The target is PDZ domain-containing protein 1: GSSGSSGPKLCRLAKGENGYGFHLNAIRGLPGSFIKEVQKGGPADLAGLEDEDVIIEVNGVNVLDEPYEKVVDRIQSSGKNVTLLVCGKKSGPSSG

The starting binder is a 63-residue miniprotein: MKKFKVLAAILERIRKGNRVYYVLYAYVEDENGRTIVYAYDFDGKYAEIARRLLRAFRRALAQ

Co-folded model of the target and the binder:
């Protein structure tokens, strides 16, 4: 793909029959929520989201200080479209 | 749920050739006590975004 350059990425997703095609996760003790389980061919995949991308903004609003539940609510309340500003981690193993 | 601990966060400004970019290094301890380093690259025009992420990690550190 074309995801080799520095971040951040601005991704616009159109909601499909099965939602946006990704799951959101968080880790206690770390800031922010991040992308998980991107469905191949789904809206998130088509928009360039990748597993482990950290969400910085939802629809232009900073969400780095918001708890996971609020970030989920913002995404689910966006109607038929959502715009995510995300930053991917440098590829390469850091823990295994 | 996993539980990690932020140990440090450092934002570096790096010049490579004709380009400037920023790398945020987040040093974290995983639930097994192992240290992991996350690195996030930002094009130089996104310095404000990089600072926002740095601040979020430092807030978690100050806990």
């Amino acid at each position: 793909g074309s995801s080799g350059s520095s971040g951040p990425k601005l991704c616009r997703l159109a909601k499909g029959e099965n939602g946006y095609g990704f799951h959101l996760n968080a880790i206690r003790g770390l800031p922010g929520s991040f992308i998980k389980e991107v469905q191949k061919g789904g809206p998130a995949d088509l928009a360039g989201l990748e597993d482990e991308d950290v969400i910085i903004e939802v629809n232009g609003v900073n969400v780095l200080d918001e708890p996971y539940e609020k970030v989920v609510d913002r995404i689910q309340s966006s109607g038929k479209n959502v715009t995510l500003l995300v930053c991917g981690k440098k590829s390469g193993p850091s823990s295994g | 749920m996993k539980k990690f601990k932020v140990l440090a966060a450092i934002l570096e400004r790096i010049r490579k050739g004709n380009r400037v970019y920023y790398v945020l290094y987040a040093y974290v301890e995983d639930e097994n006590g192992r240290t992991i380093v996350y690195a996030y690259d930002f094009d130089g025009k996104y310095a404000e975004i990089a600072r926002r992420l740095l601040r979020a990690f430092r807030r978690a550190l100050a806990q």

The binder's third strand makes backbone hydrogen bonds with target Gly7 and Lys90 and lays aromatic side chains over Leu30, Val54, Cys87 and Lys89. Its helix covers target Pro31, Ile56, Leu64 and Leu85, beside the acidic Glu57 and Asp65, while its N-terminal loop meets the target loop around Arg28.

Nothing here is measured: structures and binding effects are all computational predictions. Each design is built on the current lead, initially the starting binder, and its swaps carry forward only if it takes over.

## Design 1: Ile36Gly + Val37Asn

The model here is Ile36Gly + Val37Asn, and it appears to impair binding severely. Binder Ile36 only grazes target Ser94, and glycine loses that, while the new Asn37 brushes target Pro93. Binder Arg52 also loses its salt bridge to target Glu57. Glycine and asparagine favor strands less than the branched residues they replace, so a less stable strand is a plausible cause.

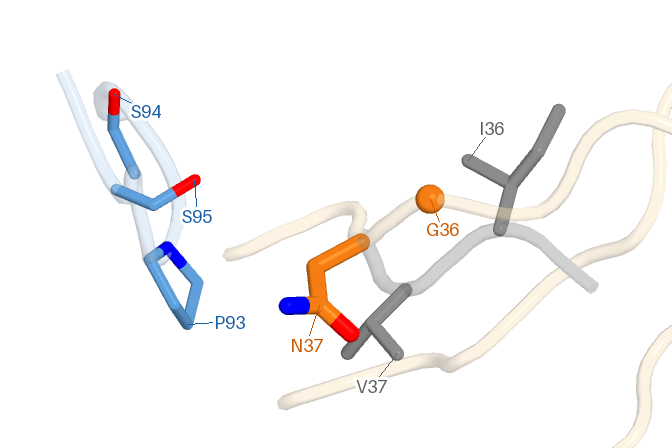
Ile36Gly + Val37Asn near target Pro93, Ser94 and Ser95, with old side chains gray, new ones orange and target residues blue. Here and below, any dashes link polar atoms that lie close in one sampled model; the discussion ignores those that don't recur across predictions.

## Design 2: Tyr38Gln + Phe42His

Once Tyr38Gln + Phe42His is made, the binder is predicted to grip far more loosely. In the current lead, Tyr38 rests against target Leu30 and Lys89, and Phe42 against target Cys87. The variant cannot be placed reliably, so blaming the more polar side chains is an inference.

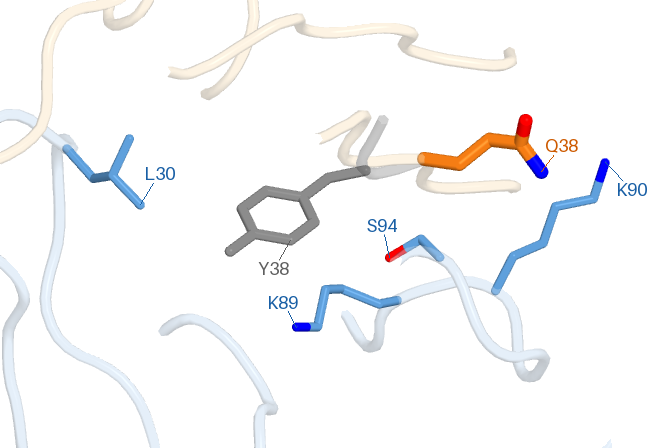
Tyr38Gln, overlaid on the earlier pose, near target Leu30, Lys89 and Lys90.

## Design 3: Met1Leu + Tyr46Asn

Introduced into the binder, Met1Leu + Tyr46Asn leaves predicted affinity about the same. Position 1 gives up a faint touch on target Arg28, and asparagine still meets target Pro8 as tyrosine does. That contact apparently needs no ring.

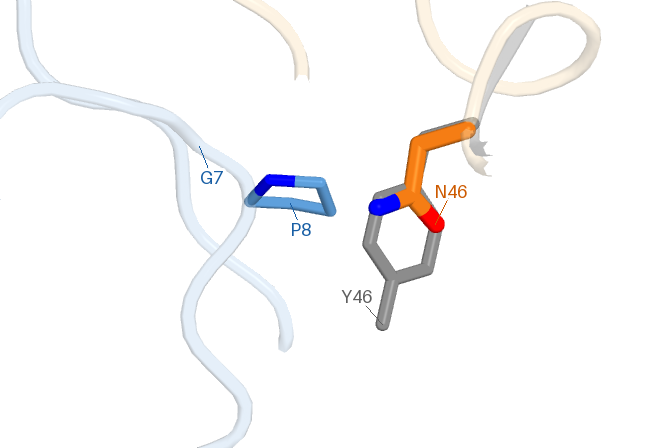
Tyr46Asn beside target Gly7 and Pro8.

## Design 4: Tyr46Phe + Phe57Arg

Modeling Tyr46Phe + Phe57Arg suggests a large loss of binding. The original rings contact target Pro8 and Pro31 respectively, and the variant has no dependable bound arrangement. Since position 46 seems tolerant, replacing a nonpolar helix contact with charged arginine is the likelier culprit, though neither swap is isolated.

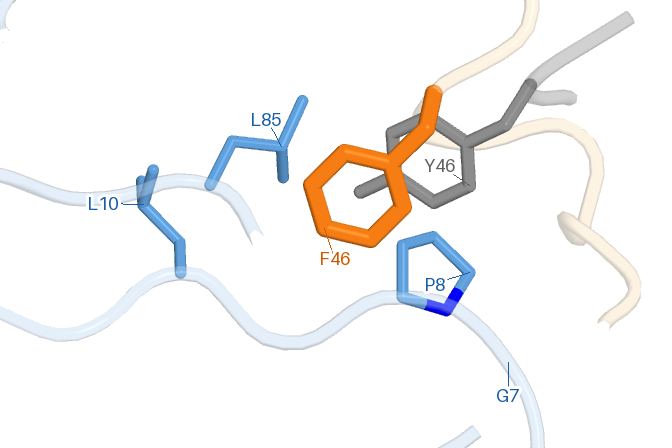
Tyr46Phe among target Gly7, Pro8, Leu10 and Leu85.

## Design 5: Tyr38Val + Tyr40Ile + Phe57Gln

With Tyr38Val + Tyr40Ile + Phe57Gln, the expected grip is much weaker. Three rings go at once, including binder Tyr40, which spans target Val54, Cys87 and Lys89. Smaller side chains probably cannot cover the same surface, but the pose is too uncertain to check.

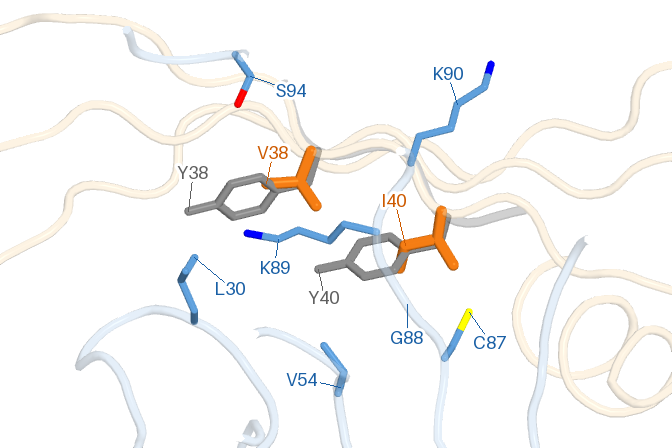
Tyr38Val + Tyr40Ile, overlaid on the earlier pose, near target Leu30, Val54, Cys87 and Lys89.

## Design 6: Ala39Glu + Asp41Glu

Ala39Glu + Asp41Glu improves computed affinity, and this becomes the current lead. The two positions keep their backbone hydrogen bonds to target Lys90 and Gly7. Binder Glu41 adds a hydrogen bond to target Ser6 and a salt bridge to Lys90, while Tyr40 gains contact with target Gly88. Glutamate's extra methylene plausibly supplies the reach, although Glu39 may contribute too.

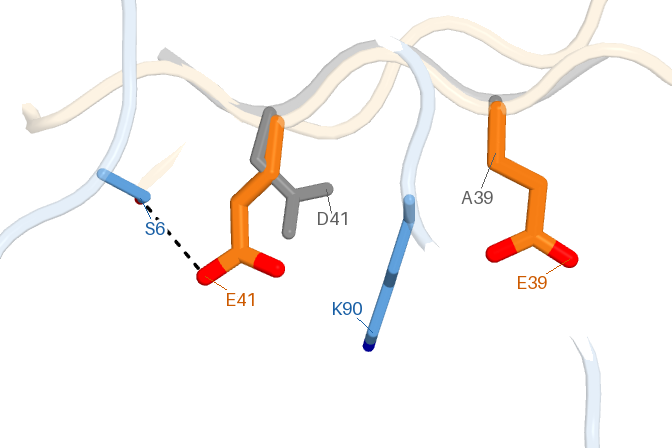
Ala39Glu + Asp41Glu beside target Ser6 and Lys90.

## Design 7: Tyr38Trp + Arg52Lys + Ala56Leu

As modeled, Tyr38Trp + Arg52Lys + Ala56Leu greatly impairs binding. Tryptophan adds contacts with target Ile27 and Phe34, lysine moves the salt bridge from target Glu57 to Asp65, and leucine extends beyond target Pro31 to Leu64 and Asp65. More contact need not mean a better fit: the leucine may crowd the helix face.

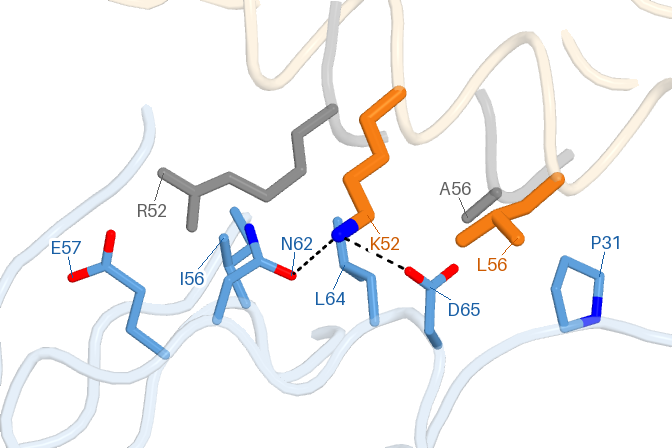
Arg52Lys + Ala56Leu near target Pro31, Glu57, Asn62, Leu64 and Asp65.

## Design 8: Lys3Glu + Tyr27Phe + Arg52Lys

After Lys3Glu + Tyr27Phe + Arg52Lys, the binder is predicted to hold more loosely. Binder Glu3 only skims target Arg28 despite the opposite charge, and binder position 27 makes no lasting contact either way. Lys52 loses the bridge to target Glu57 and most contact with Asn62 and Leu64, suggesting that arginine's broad head suits this patch.

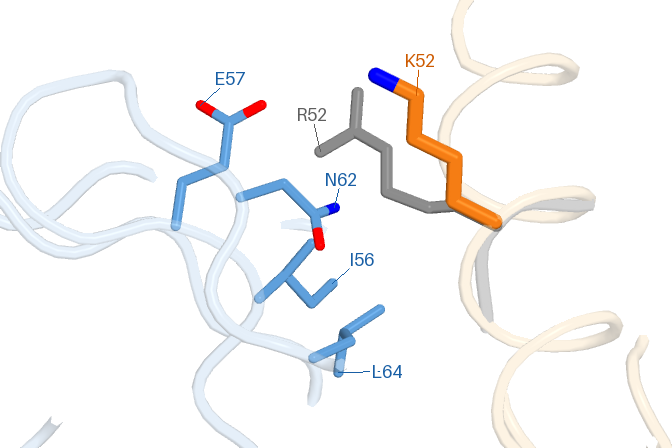
Arg52Lys facing target Ile56, Glu57, Asn62 and Leu64.

## Design 9: Lys2Arg + Glu41Asp + Ala60Leu

Lys2Arg + Glu41Asp + Ala60Leu badly compromises predicted affinity. Binder Asp41 keeps the bridge to target Lys90 but loses the bonds to Ser6 and Gly7. Arg2 makes no stable contact, while Leu60 presses against target Leu30 and Pro31. Shorter reach at 41 and added bulk at 60 could both matter.

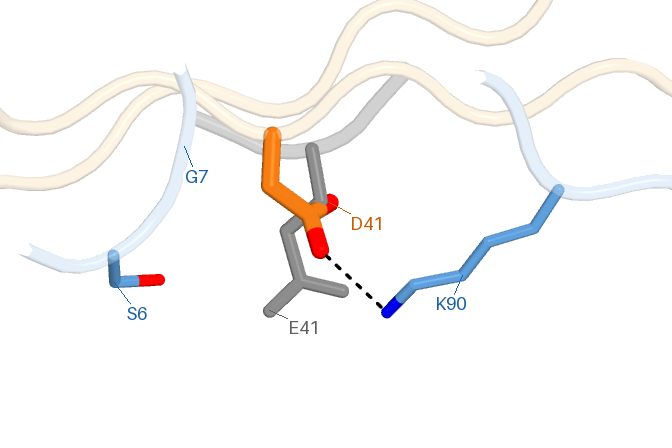
Glu41Asp beside target Ser6, Gly7 and Lys90.

## Design 10: Phe4Tyr + Arg52Lys

This model carries Phe4Tyr + Arg52Lys, which appears to weaken binding. Tyrosine preserves the contacts with target Ile27, Arg28 and Leu30. Lysine again lets go of target Glu57 and scarcely reaches Asn62 and Leu64, making it the stronger suspect.

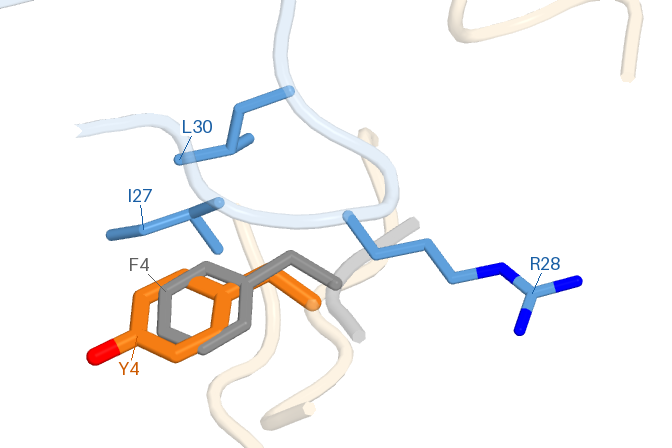
Phe4Tyr against target Ile27, Arg28 and Leu30.

## Design 11: Lys2Glu + Ala56Leu

Once Lys2Glu + Ala56Leu is in place, the computed grip is far looser. Binder position 2 is marginal before and after. Leucine adds target Leu64 to alanine's Pro31 contact, but binder Arg52 loses target Glu57. As in design 7, bulk here may displace the helix.

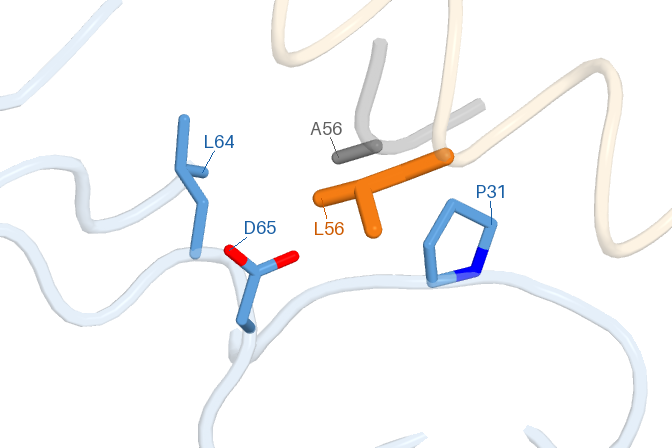
Ala56Leu near target Pro31, Leu64 and Asp65.

## Design 12: Phe4Lys + Glu41Phe + Phe42Tyr

Introducing Phe4Lys + Glu41Phe + Phe42Tyr sharply lowers predicted affinity. Binder Lys4 keeps the loop contacts, and Tyr42 adds target Pro8. Phe41 lies against target Ser6 and Pro93 but forfeits the hydrogen bonds to Ser6 and Gly7 and the bridge to Lys90, probably a poor trade in this polar spot.

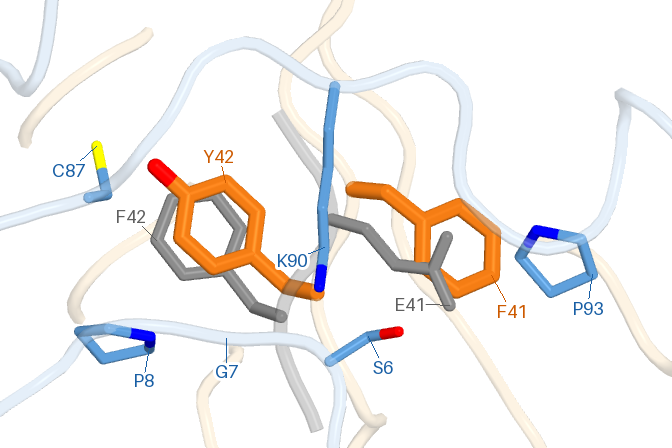
Glu41Phe + Phe42Tyr among target Ser6, Pro8, Cys87, Lys90 and Pro93.

## Design 13: Lys2Ser + Glu41Gln

In the model, Lys2Ser + Glu41Gln leaves binding essentially unaffected. Binder Ser2 stays peripheral. Glutamine retains the bonds to target Ser6 and Gly7 and replaces the Lys90 salt bridge with a hydrogen bond, so length and hydrogen bonding seem to matter more than charge.

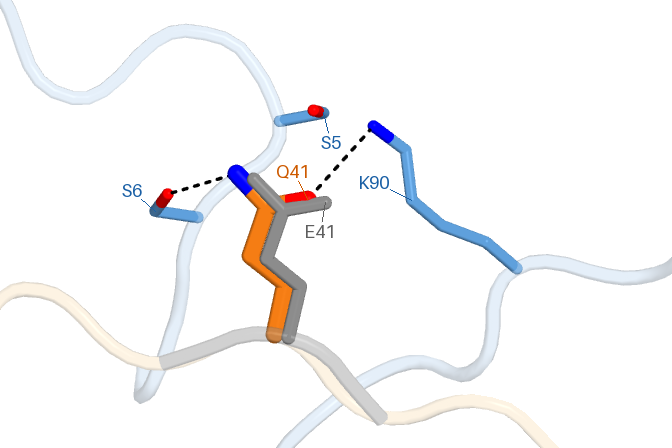
Glu41Gln beside target Ser5, Ser6 and Lys90.

## Design 14: Lys3Trp + Tyr46Trp

With Lys3Trp + Tyr46Trp, the binder is expected to grip much less tightly. Binder Trp3 still meets target Arg28, and Trp46 reaches target Leu85 as well as Pro8. Binder Ile49 also picks up that leucine, while Arg52 loses target Glu57. The larger ring may nudge the helix, but the contacts hardly explain so large a drop.

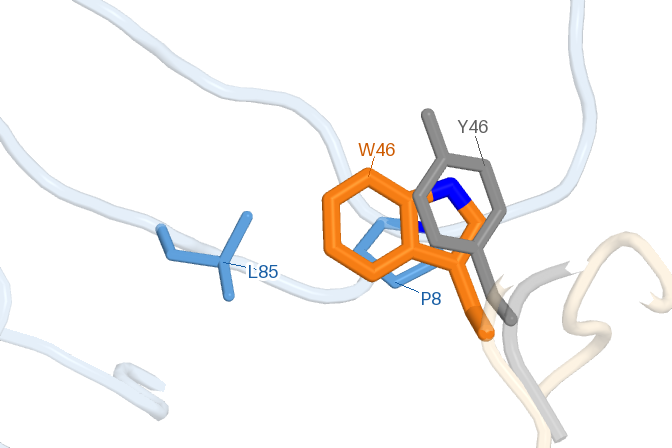
Tyr46Trp against target Pro8 and Leu85.

## Design 15: Phe4Arg + Asp43Pro

Phe4Arg + Asp43Pro gives a heavily compromised computed affinity. Arginine keeps the loop contacts, but binder Lys3 now sits near the like-charged target Arg28. Proline meets target Pro8, and binder Glu41 loses its backbone bond to target Gly7. Both repulsion and a proline-distorted strand are plausible causes.

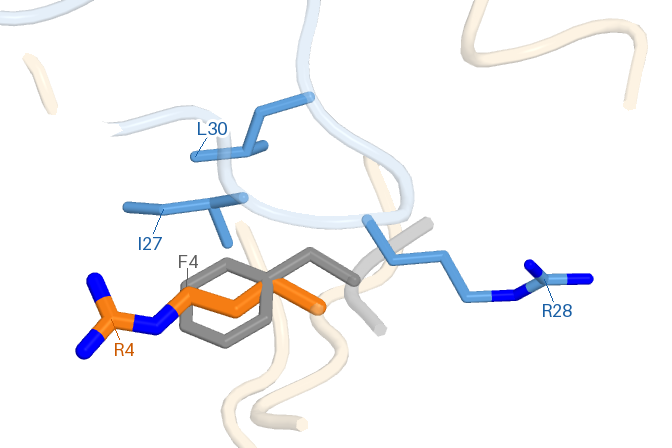
Phe4Arg near target Ile27, Arg28 and Leu30.

## Design 16: Asp43Gly + Ile49Leu

What is modeled here is Asp43Gly + Ile49Leu, and binding appears greatly impaired. Glycine gains a backbone bond to target Gly7, position 49 shifts from target Ile56 to Leu85, and binder Tyr40 loses target Gly88. Extra flexibility or leaving Ile56 may outweigh the new bond.

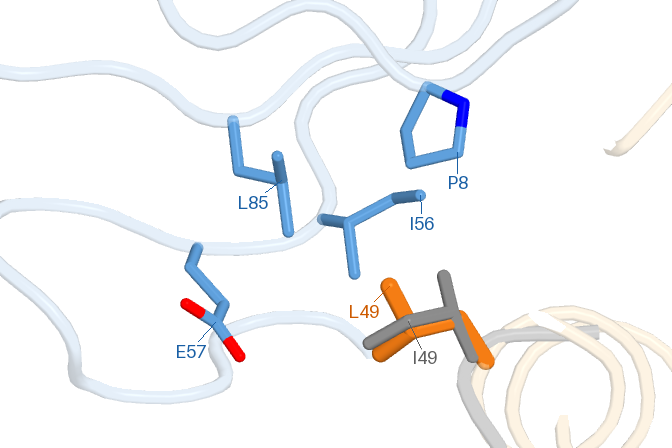
Ile49Leu among target Pro8, Ile56, Glu57 and Leu85.

## Design 17: Lys3Leu + Val28Leu

Making Lys3Leu + Val28Leu loosens the predicted grip. Binder Leu3 retains little of lysine's contact with target Arg28, while binder Leu28 meets target Leu30 as valine does. The thinner loop contact or a poorer fit within the binder could be responsible.

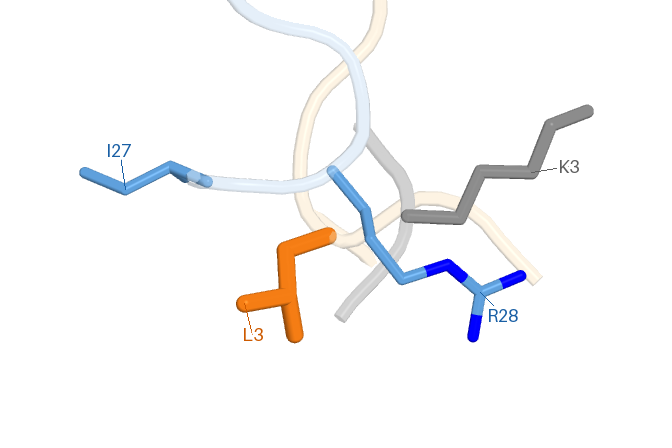
Lys3Leu beside target Ile27 and Arg28.

## Design 18: Arg59Lys + Ala60Val

Introduced together, Arg59Lys + Ala60Val conserves predicted affinity, and the current lead stays. Either basic residue only grazes target Asp65. Valine settles closer to target Gly29 and Pro31, and binder Arg19 gains a hydrogen bond to target Ser6, with no evident net benefit.

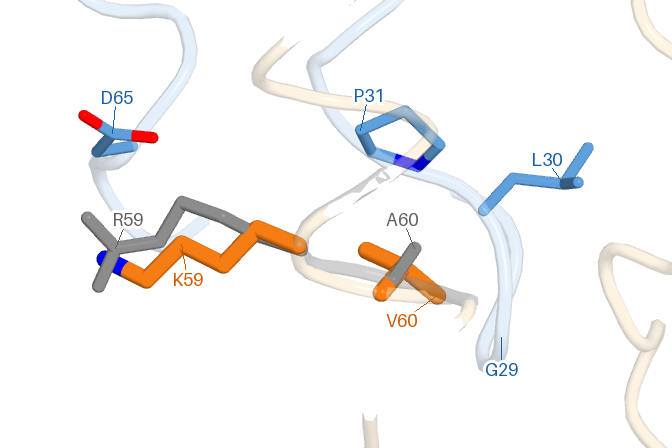
Arg59Lys + Ala60Val near target Gly29, Leu30, Pro31 and Asp65.

## Design 19: Thr35Ile + Tyr38Trp + Ile49Gln

Modeling Thr35Ile + Tyr38Trp + Ile49Gln points to enhanced binding, making this the current lead. Glutamine keeps the contact with target Ile56 and hydrogen bonds to Glu57, which binder Arg52 releases. Tryptophan covers target Leu30 and Lys89 as tyrosine does, and binder Ile35 makes no lasting contact.

Elsewhere, binder Val37 gains a backbone bond to target Gly92, and binder Phe42 and Tyr46 reach target Ile56 and Leu85 respectively, though Val28 leaves target Leu30. Glutamine plausibly suits this boundary between nonpolar and acidic surface, but no single swap can take the credit.

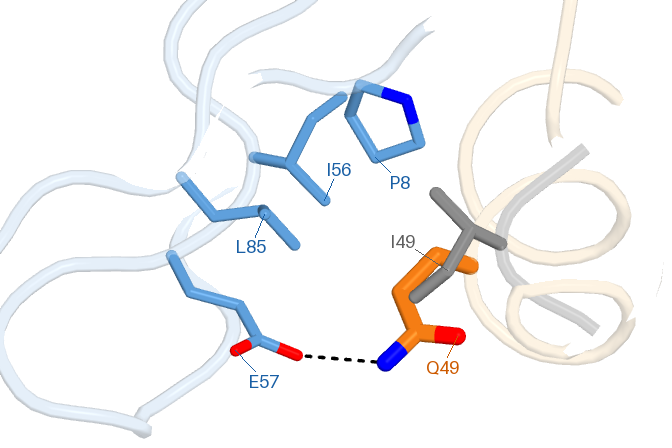
Ile49Gln among target Pro8, Ile56, Glu57 and Leu85.

## What the predictions favor

The best overall is design 19, carrying Thr35Ile + Tyr38Trp + Ala39Glu + Asp41Glu + Ile49Gln and predicted to bind far better than the start: MKKFKVLAAILERIRKGNRVYYVLYAYVEDENGRIIVWEYEFDGKYAEQARRLLRAFRRALAQ

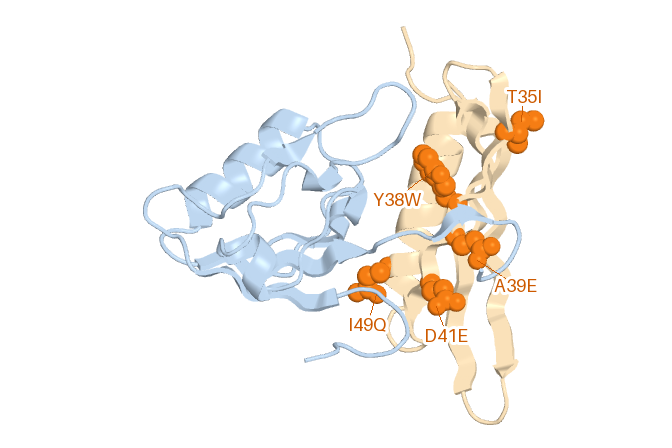
The final complex, with the target pale blue, the binder pale orange and changed side chains as orange spheres.

The predictions favor an intact binder strand from 37 to 43, with backbone bonds to target Gly7, Lys90 and Gly92. Aromatics at binder 38, 40 and 42 cover the adjoining surface, supported by Phe4 and Phe57 on the target loop from Ile27 to Pro31. Binder position 41 suits a long polar residue, glutamate or glutamine. Its salt bridge seems optional and is absent from the final model.

Along the binder helix, the preferred pattern is a residue at 49 that stays on target Ile56 and can bond to Glu57, arginine at 52 near the acidic patch, and a small residue at 56. That arginine ends up paired with target Asp65, so its partner can vary. Binder Lys3 is best retained, while positions 1, 2, 46, 59 and 60 accept some modest changes.

Because the swaps come in groups, these preferences remain inferences. With that caveat, the predictions argue against glycine or proline in the binding strand, stripping its aromatics, a ring at 41, lysine at 52, a positive charge at 4, and bulk such as tryptophan at 46 or leucine at 56.